# Designing a nanobody against a PBP-family phospholipid-binding protein

A lone phenylalanine on a β-strand stands out in a site built almost entirely of loops. The site belongs to our target, a phospholipid-binding protein of the PBP family, and the binder is a nanobody of 112 residues. All structures and binding changes described here are computed predictions, not observations.

Target sequence: MTLAIRSDAFDDGEPIPRRFTGDGDNAIPSLTIDGIPPAAVELAVICHDPDAPGPGGFTHWTVYGLAPTTTTVEDADYREGPNDAGRSGWYAPKPPAGHGAHHYAFTVYALSRSVDGLPSRDEFLRSHVDAMVGQATLVGTYER

Starting nanobody: EVQLVESGGGLVQAGGSLRLSCVASGILVGKVTMAWYRQPPGNERDWVATIRGDEADAADSVKGRFTVSRDNAKNTLYLQMNSLEPEDTATYYCWDFFNQIWGQGTLVTVSS

This is the structural model for those sequences.
């Protein structure tokens, strides 16, 4: 089975329900992971909006320390790293009104080497590009 | 409680300059991502500029004319606006991404 990330809340390429956004409850969507490569010792999950204004888009969530046996992210132990608002944890989608649909990419990275500490998205990508034994993306959309 | 108070707006002739200020309390402006937005009359709020860590960026429509900066000692965010055009007329707001809070706004009117 090929590495995949899914949500019960929306299908790939489809709208994120309002309750998971800044217009609703700021809830974290449920995420399910399948097809994890045998070489993986840890998973990371990152939510990034490349459509956001500002330098390099906007990272909404960085998640580290997921066991390679993880099936449902919300039920697992994990560590939350920085988002681009200046806090740790989940920053819910809230794109500018009238800006068109933004694409929120939830990417799972299967890693052959553990992640130390709580790197930013850019730091993680630089430090672990050589440890990625798989990756998969789920895209949700939202516009206001 | 976090509060953001904008000031420095007013009436200016086209080609002129203004510097807007956003004084913060309840947060440290140097520790969070901050932005300026503007709302032209009868329109939605548009992104103007963002400062994040040591990096800043601005919308294409104002790039080269507007500069966002901050003074951590005064806990104040600034927007330097040069070469103002009538289409820059708007109420300008500062935005705190950390707490998701707007200021009250300051009106800038650019006359031809």
């Amino acid at each position: 089975m090929t590495l995949a990330i899914r949500s019960d809340a929306f299908d790939d390429g489809e709208p994120i329900p309002r309750r998971f956004t800044g217009d609703g409850d700021n809830a974290i969507p449920s995420l399910t992971i399948d097809g994890i490569p045998p070489a993986a010792v840890e998973l990371a999950v990152i939510c990034h909006d490349p459509d956001a204004p500002g330098p390099g888009g906007f990272t909404h969530w960085t998640v580290y320390g997921l066991a390679p046996t993880t099936t449902t992210v919300e039920d697992a132990d994990y560590r939350e790293g920085p988002n681009d608002a200046g806090r740790s944890g989940w920053y819910a989608p809230k794109p500018p009104a009238g800006h068109g649909a933004h694409h929120y990419a939830f990417t799972v990275y299967a890693l052959s080497r553990s992640v130390d500490g709580l790197p930013s998205r850019d730091e993680f990508l630089r430090s672990h590009v050589d440890a990625m034994v798989g990756q998969a993306t789920l895209v949700g959309t939202y516009e206001r | 409680e976090v509060q953001l108070v904008e000031s420095g707006g007013g009436l200016v002739q086209a080609g002129g300059s203004l510097r807007l200020s956003c004084v913060a309390s309840g947060i440290l402006v140097g520790k969070v991502t901050m932005a300026w937005y503007r709302q032209p009359p009868g329109n939605e709020r548009d992104w103007v500029a963002t400062i994040r860590g040591d990096e800043a960026d601005a919308a294409d429509s104002v790039k080269g004319r507007f500069t966002v900066s901050r003074d951590n000692a005064k806990n104040t965010l600034y927007l330097q606006m040069n070469s103002l055009e009538p289409e820059d007329t708007a109420t300008y707001y500062c935005w705190d991404f950390f707490n998701q809070i707007w200021g009250q706004g300051t009106l800038v009117t650019v006359s031809s």

Residues are numbered sequentially along each chain, not by an antibody scheme. Each candidate is made from the template, the best design so far, and compared with it. Substitutions are always in the binder. The first template is the starting nanobody, which the model cannot place on the target with confidence.

## 1. E55Q + D57G + Q100L

The first candidate removes two negative charges from CDR2 and makes a CDR3 glutamine hydrophobic. None of the old residues has a known contact. Together, the substitutions are predicted to weaken affinity. The binder's position stays uncertain, so there is no structural explanation, and the template stands.

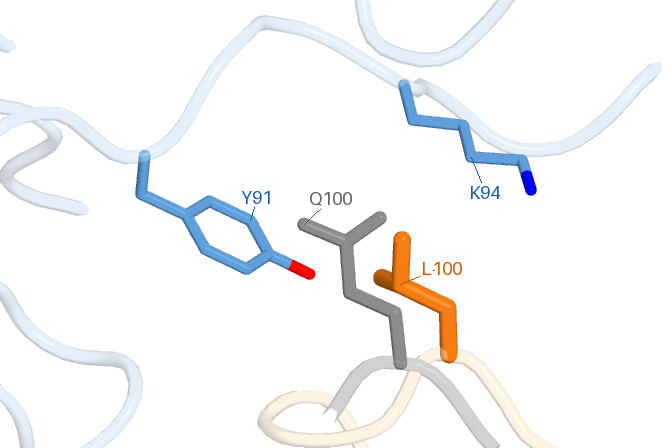
Q100L near target Y91 and K94, with the old side chain gray, the new one orange and target residues blue. Dashes in these pictures mark polar contacts in a single prediction; the text counts only contacts that most of the models share.

## 2. T33S + F98Y

Here T33 in CDR1 loses a methyl group and F98 in CDR3 gains a hydroxyl, again with no known contacts to disturb. Predicted binding is worse than the template's. No reliable pose emerges to show why, and neither substitution is kept.

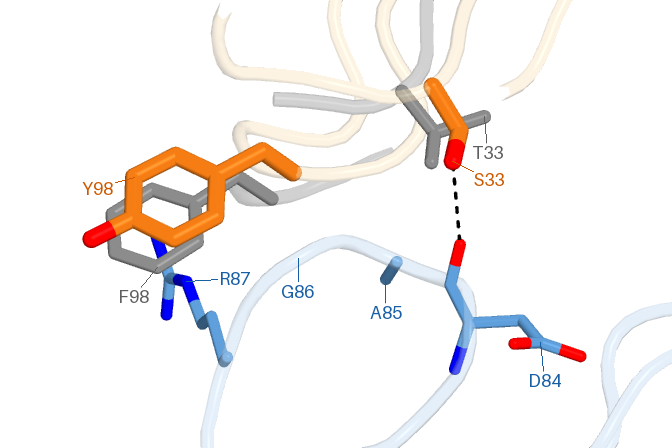
F98Y and T33S near target D84, A85, G86 and R87.

## 3. K31E + F98W + Q100R

This candidate reverses a charge in CDR1 and gives CDR3 a larger ring and a positive charge. The old residues have no established partners. According to the prediction, the binder now holds the target better, and it becomes the template.

A defined interface appears. The binder's E31 makes a backbone hydrogen bond to target R87, while W98 lies against target A85, R87 and Y91. The binder's R100 rests on target Y91 and K94 and hydrogen-bonds to Y91 and the backbone of A92. A broad indole and a long hydrogen-bond donor plausibly suit these loops, although the three substitutions share the credit.

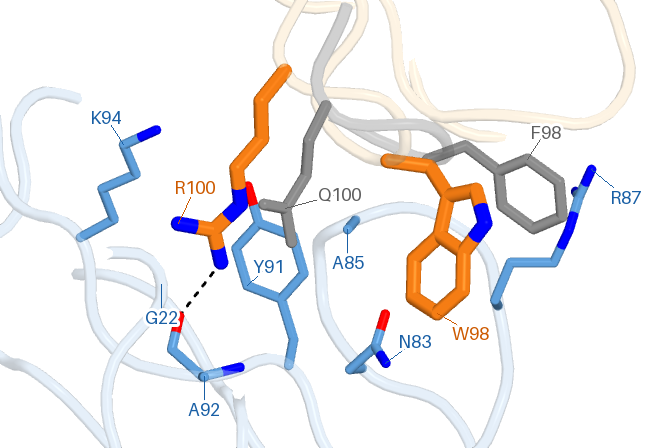
Q100R and F98W with target A85, R87, Y91, A92 and K94.

## 4. N99H

The binder's N99, between the two new CDR3 residues, has no lasting contact with the target. Histidine here appears neutral for predicted binding. Its ring only brushes target R87, probably too lightly to matter, and the template keeps asparagine.

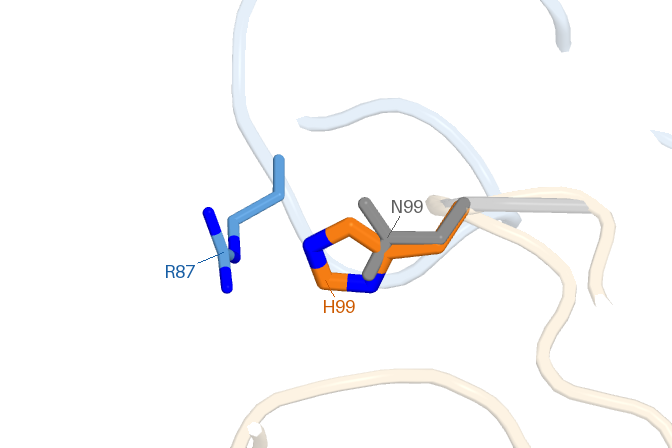
N99H beside target R87.

## 5. E31D + F97M + W98K

In the template, E31 has its backbone hydrogen bond to target R87, and W98 covers target A85, R87 and Y91. The binder's F97 packs against target F58 and A85 and makes a backbone hydrogen bond to Y91. With all three replaced, predicted affinity falls sharply.

The model can no longer place the binder. Exchanging two rings for flexible chains probably costs packing, and a lysine may be repelled by target R87. The candidate is discarded.

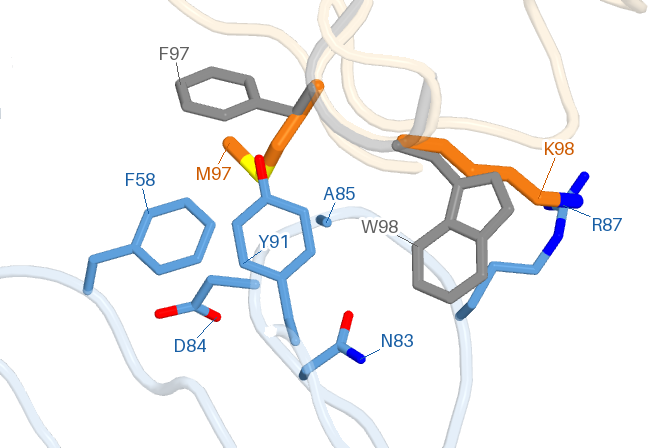
W98K and F97M, overlaid on the template's pose, near target F58, A85, R87 and Y91.

## 6. R52N + F97Y + R100I

The binder's R52, in CDR2, lies against target D84 and forms a salt bridge with it. F97 meets target F58 and A85, and R100 engages target Y91, A92 and K94. Against the template, this candidate's computed binding is far worse.

No dependable pose remains. Asparagine cannot form the salt bridge, isoleucine has no side-chain donor, and tyrosine brings a hydroxyl to a nonpolar contact. Any of these could contribute, and none is kept.

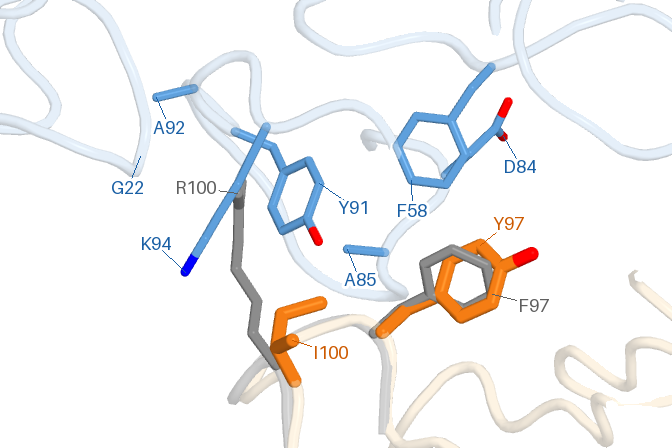
F97Y and R100I, overlaid on the template's pose, near target F58, A85, Y91, A92 and K94.

## 7. D57L

The binder's D57, in CDR2, rests against target P55. The prediction is that leucine makes the binder better at holding the target, so this becomes the template.

The contacts do not explain the gain: L57 only grazes the proline, and the binder's R100 loses its hydrogen bond to target Y91. One possibility is that removing a charge beside a nonpolar ring lowers the cost of shedding water.

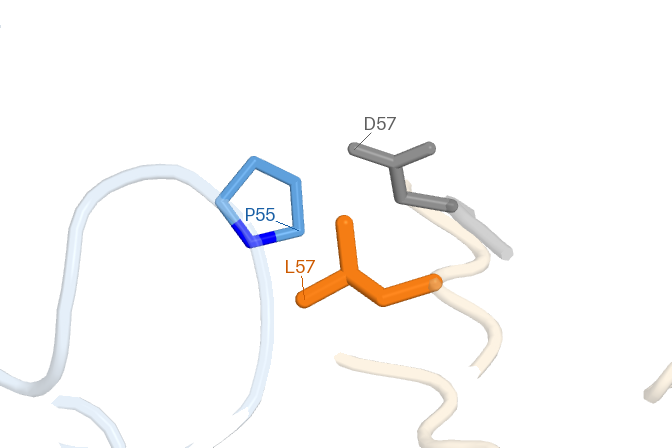
D57L beside target P55.

## 8. W98Y

The binder's W98 spans target A85, R87 and Y91. Tyrosine, a smaller aromatic residue, looks harmful to predicted binding.

Y98 retains only the packing on target R87, and the binder's T33 loses a hydrogen bond to the backbone of target G86. The larger indole seems both to cover more surface and to help seat CDR1. Tryptophan stays.

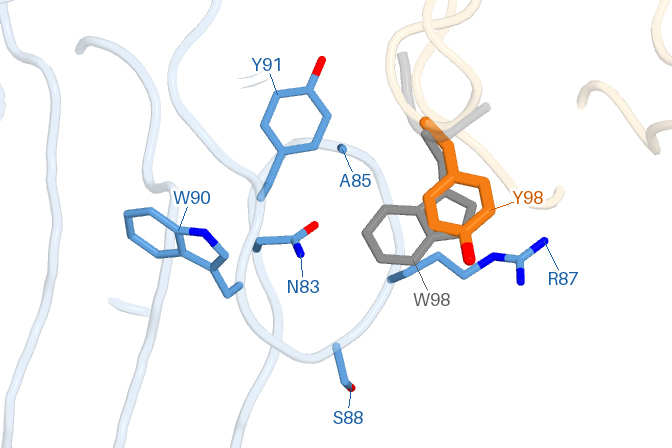
W98Y among target A85, R87 and Y91.

## 9. R100E

The binder's R100 packs on target Y91 and K94 and hydrogen-bonds to the backbone of A92. Reversing its charge is predicted to weaken affinity greatly.

The pose becomes unreliable. Glutamate might seem a natural partner for target K94, but it is shorter than arginine and cannot donate a hydrogen bond to a backbone carbonyl. Reach and donor groups probably matter more here than pairing with the lysine. The template keeps R100.

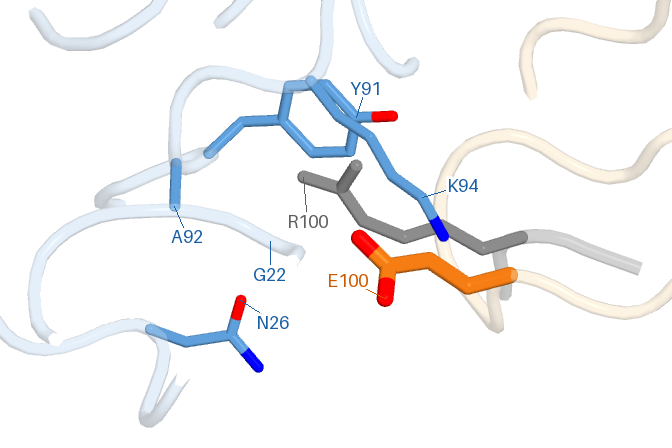
R100E near target Y91, A92 and K94.

## 10. F97R + R100I

This candidate replaces the ring lying on target F58 and A85, along with the arginine that meets target Y91, A92 and K94. Its predicted binding is much poorer than the template's.

The binder has no well-defined position. CDR3 keeps its net charge, but the charge now faces a nonpolar patch and the donor at position 100 is gone, which may explain the loss. The template is unchanged.

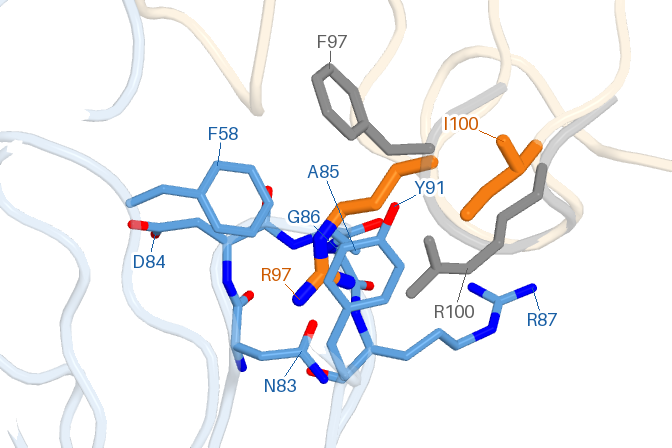
R100I and F97R, overlaid on the template's pose, near target F58, A85 and Y91.

## 11. W95M + F97S + R100Y

The binder's W95, in CDR3, has only glancing contact with target Y91, whereas F97 packs on target F58 and A85, and R100 on target Y91 and K94. According to the model, replacing all three leaves a far weaker hold on the target.

No trustworthy pose is found. Serine is probably too small to stand in for the phenyl ring, though the other substitutions may also contribute. The candidate is dropped.

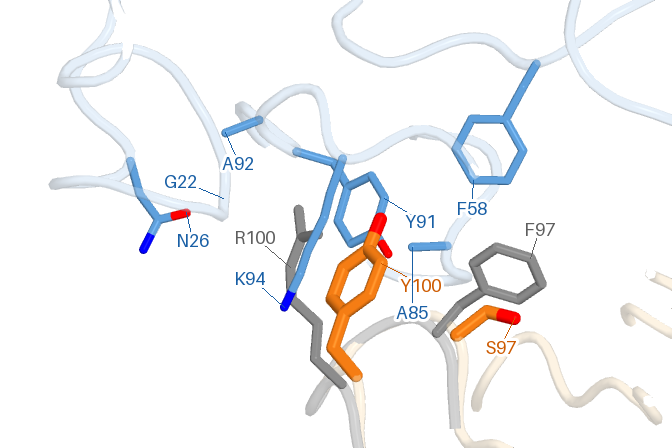
R100Y and F97S, overlaid on the template's pose, near target F58, A85, Y91 and K94.

## 12. T33S + E55R

The binder's T33 hydrogen-bonds to the backbones of target D84 and G86. It also packs on target A85, and their two backbones share a hydrogen bond. The binder's E55, in CDR2, has no persistent partner. The pair of substitutions appears to help predicted binding, and both enter the template.

S33 keeps all of threonine's contacts, suggesting that the methyl group is dispensable. R55 makes no steady contact in this model, so the contacts leave the gain unexplained. A more positive CDR2 may suit the acidic residues of the site.

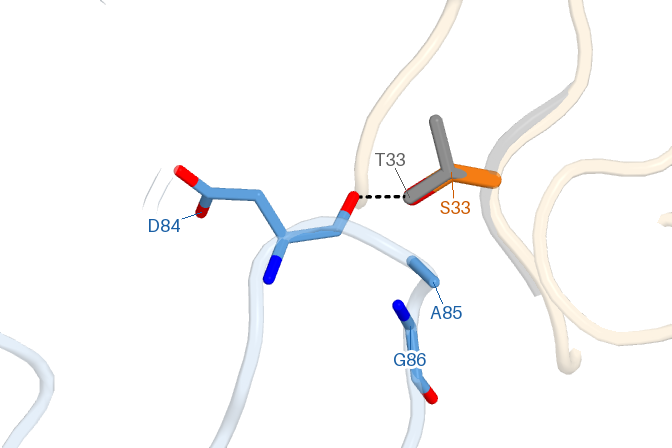
T33S against target D84, A85 and G86.

## 13. R52E + W98F

The binder's R52 supplies the salt bridge to target D84, and W98 covers target A85, R87 and Y91. Substituting both is expected to reduce affinity severely.

The model loses its grip on the pose. Glutamate would face a like charge in target D84, and phenylalanine offers less surface than tryptophan. Their effects cannot be separated, and the template stands.

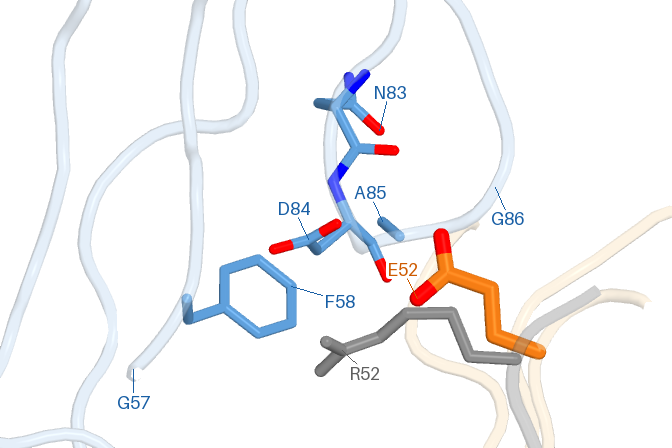
R52E, overlaid on the template's pose, near target D84, A85 and G86.

## 14. N99H

This substitution returns in a template that has since gained S33, R55 and L57. The binder's N99 still has no stable contact. This time predicted binding is better, and H99 is carried forward.

As in candidate 4, histidine only skims target R87, so its contacts do not account for the difference. Its effect may depend on the surrounding sequence, or reflect variation in the prediction.

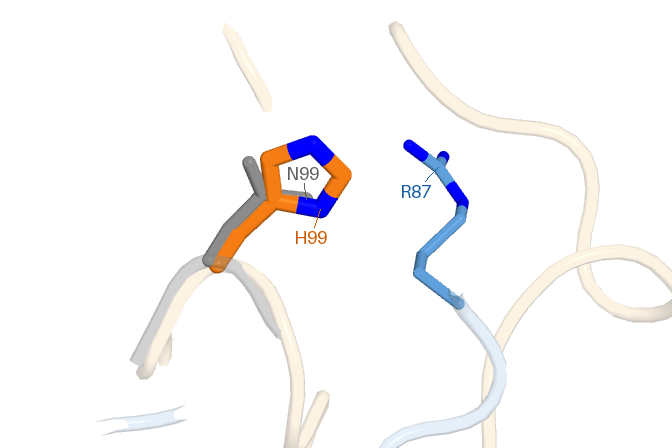
N99H next to target R87.

## 15. S33G + R52K + R100Y

The binder's S33 engages target D84, A85 and G86, R52 pairs with target D84, and R100 meets target Y91, A92 and K94. The prediction makes this candidate much worse at holding the target.

Its placement is uncertain. Glycine has no hydroxyl, lysine keeps the charge but lacks arginine's flat array of donors, and tyrosine differs from arginine in both shape and charge. Several anchors probably suffer at once, and the template is retained.

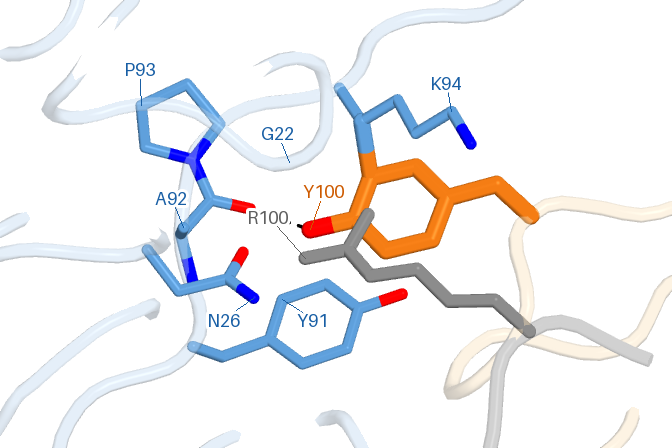
R100Y near target Y91, A92 and K94.

## 16. S33K + R100M

The binder's small S33 sits against the target backbone from D84 to G86, while R100 hydrogen-bonds to the backbone of target A92. The two substitutions appear very damaging to predicted binding.

Again there is no reliable pose. Lysine is probably too bulky for so close an approach, and methionine offers length without a donor. Neither is kept.

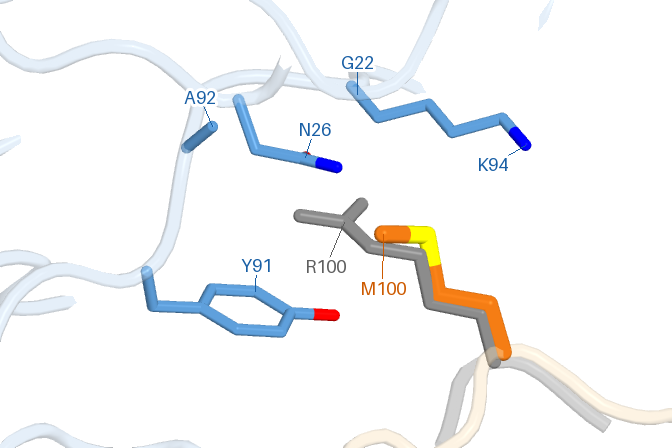
R100M, overlaid on the template's pose, near target Y91, A92 and K94.

## 17. W98M + H99L + R100T

These three consecutive CDR3 residues face target A85, R87, Y91, A92 and K94, with H99 contributing only a light touch on R87. Replacing them brings a large drop in predicted affinity.

The binder can no longer be positioned with confidence. Loss of the indole and the arginine is the likeliest cause, given candidates 8 and 9. The template stays.

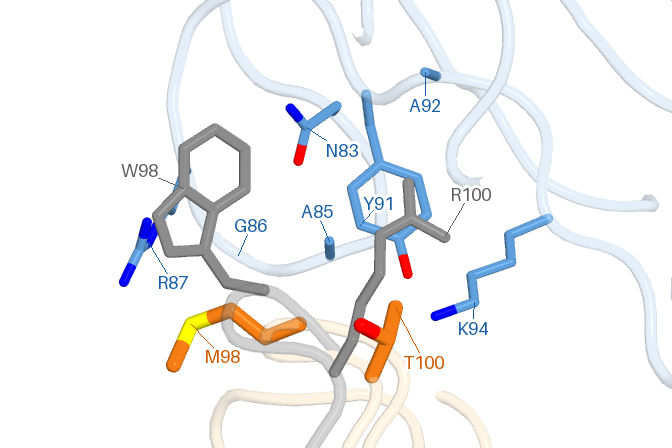
W98M and R100T near target A85, R87, Y91, A92 and K94.

## 18. R52L

The binder's R52 both packs on target D84 and pairs with its charge. With leucine there, computed binding is far worse than the template's.

L52 scarcely reaches target D84, and the salt bridge is gone. Because this substitution is made alone, it is the clearest evidence that the position needs a long, positive side chain. Arginine is retained.

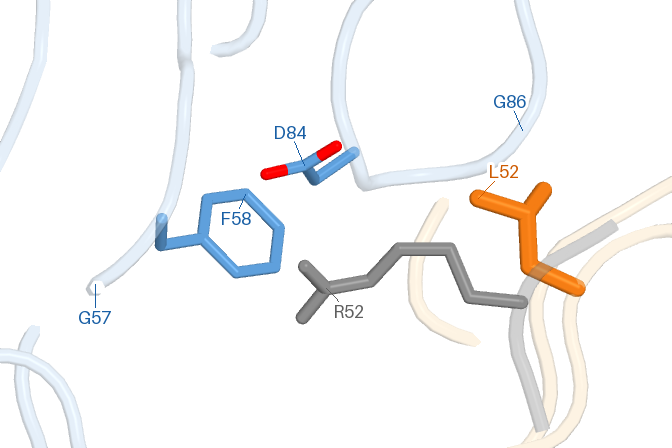
R52L near target F58, D84 and G86.

## The resulting design

The best design is candidate 14, which carries K31E + T33S + E55R + D57L + F98W + N99H + Q100R. It is predicted to bind far better than the starting nanobody, although confidence in its interface is only moderate.

Final nanobody: EVQLVESGGGLVQAGGSLRLSCVASGILVGEVSMAWYRQPPGNERDWVATIRGDRALAADSVKGRFTVSRDNAKNTLYLQMNSLEPEDTATYYCWDFWHRIWGQGTLVTVSS

In this model the binder's R55 forms a salt bridge with target D122, a contact not evident when it was introduced. L57 packs on target P55, and the framework residue W47, never varied, lies against target P53 and G54.

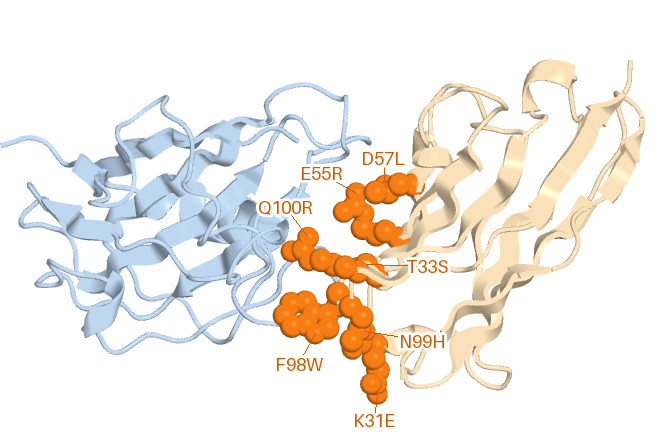
The final complex, with the target pale blue, the binder pale orange and side chains that differ from the start as orange spheres.

## What this target wants from a binder

The predictions favor arginine at binder positions 52 and 100, the first to pair with target D84 and the second to lie along target Y91 and K94 and reach the A92 backbone. They favor tryptophan at binder position 98, across target A85, R87 and Y91. Phenylalanine at 97 covers target F58 and A85; every candidate replacing it fares far worse, though it is never changed alone.

Binder position 33 appears to need a small hydroxyl side chain, serine or threonine, against the target backbone from D84 to G86. At the margins, leucine is preferred to aspartate at 57. The evidence for the binder's E31, R55 and H99 is less direct, since the first two arrive with other substitutions and the third helps only once in two attempts.

The predictions argue against replacing R52 or R100, shrinking W98, making position 97 polar or crowding position 33. They also caution against choosing a residue by a neighboring charge alone, as glutamate beside target K94 illustrates.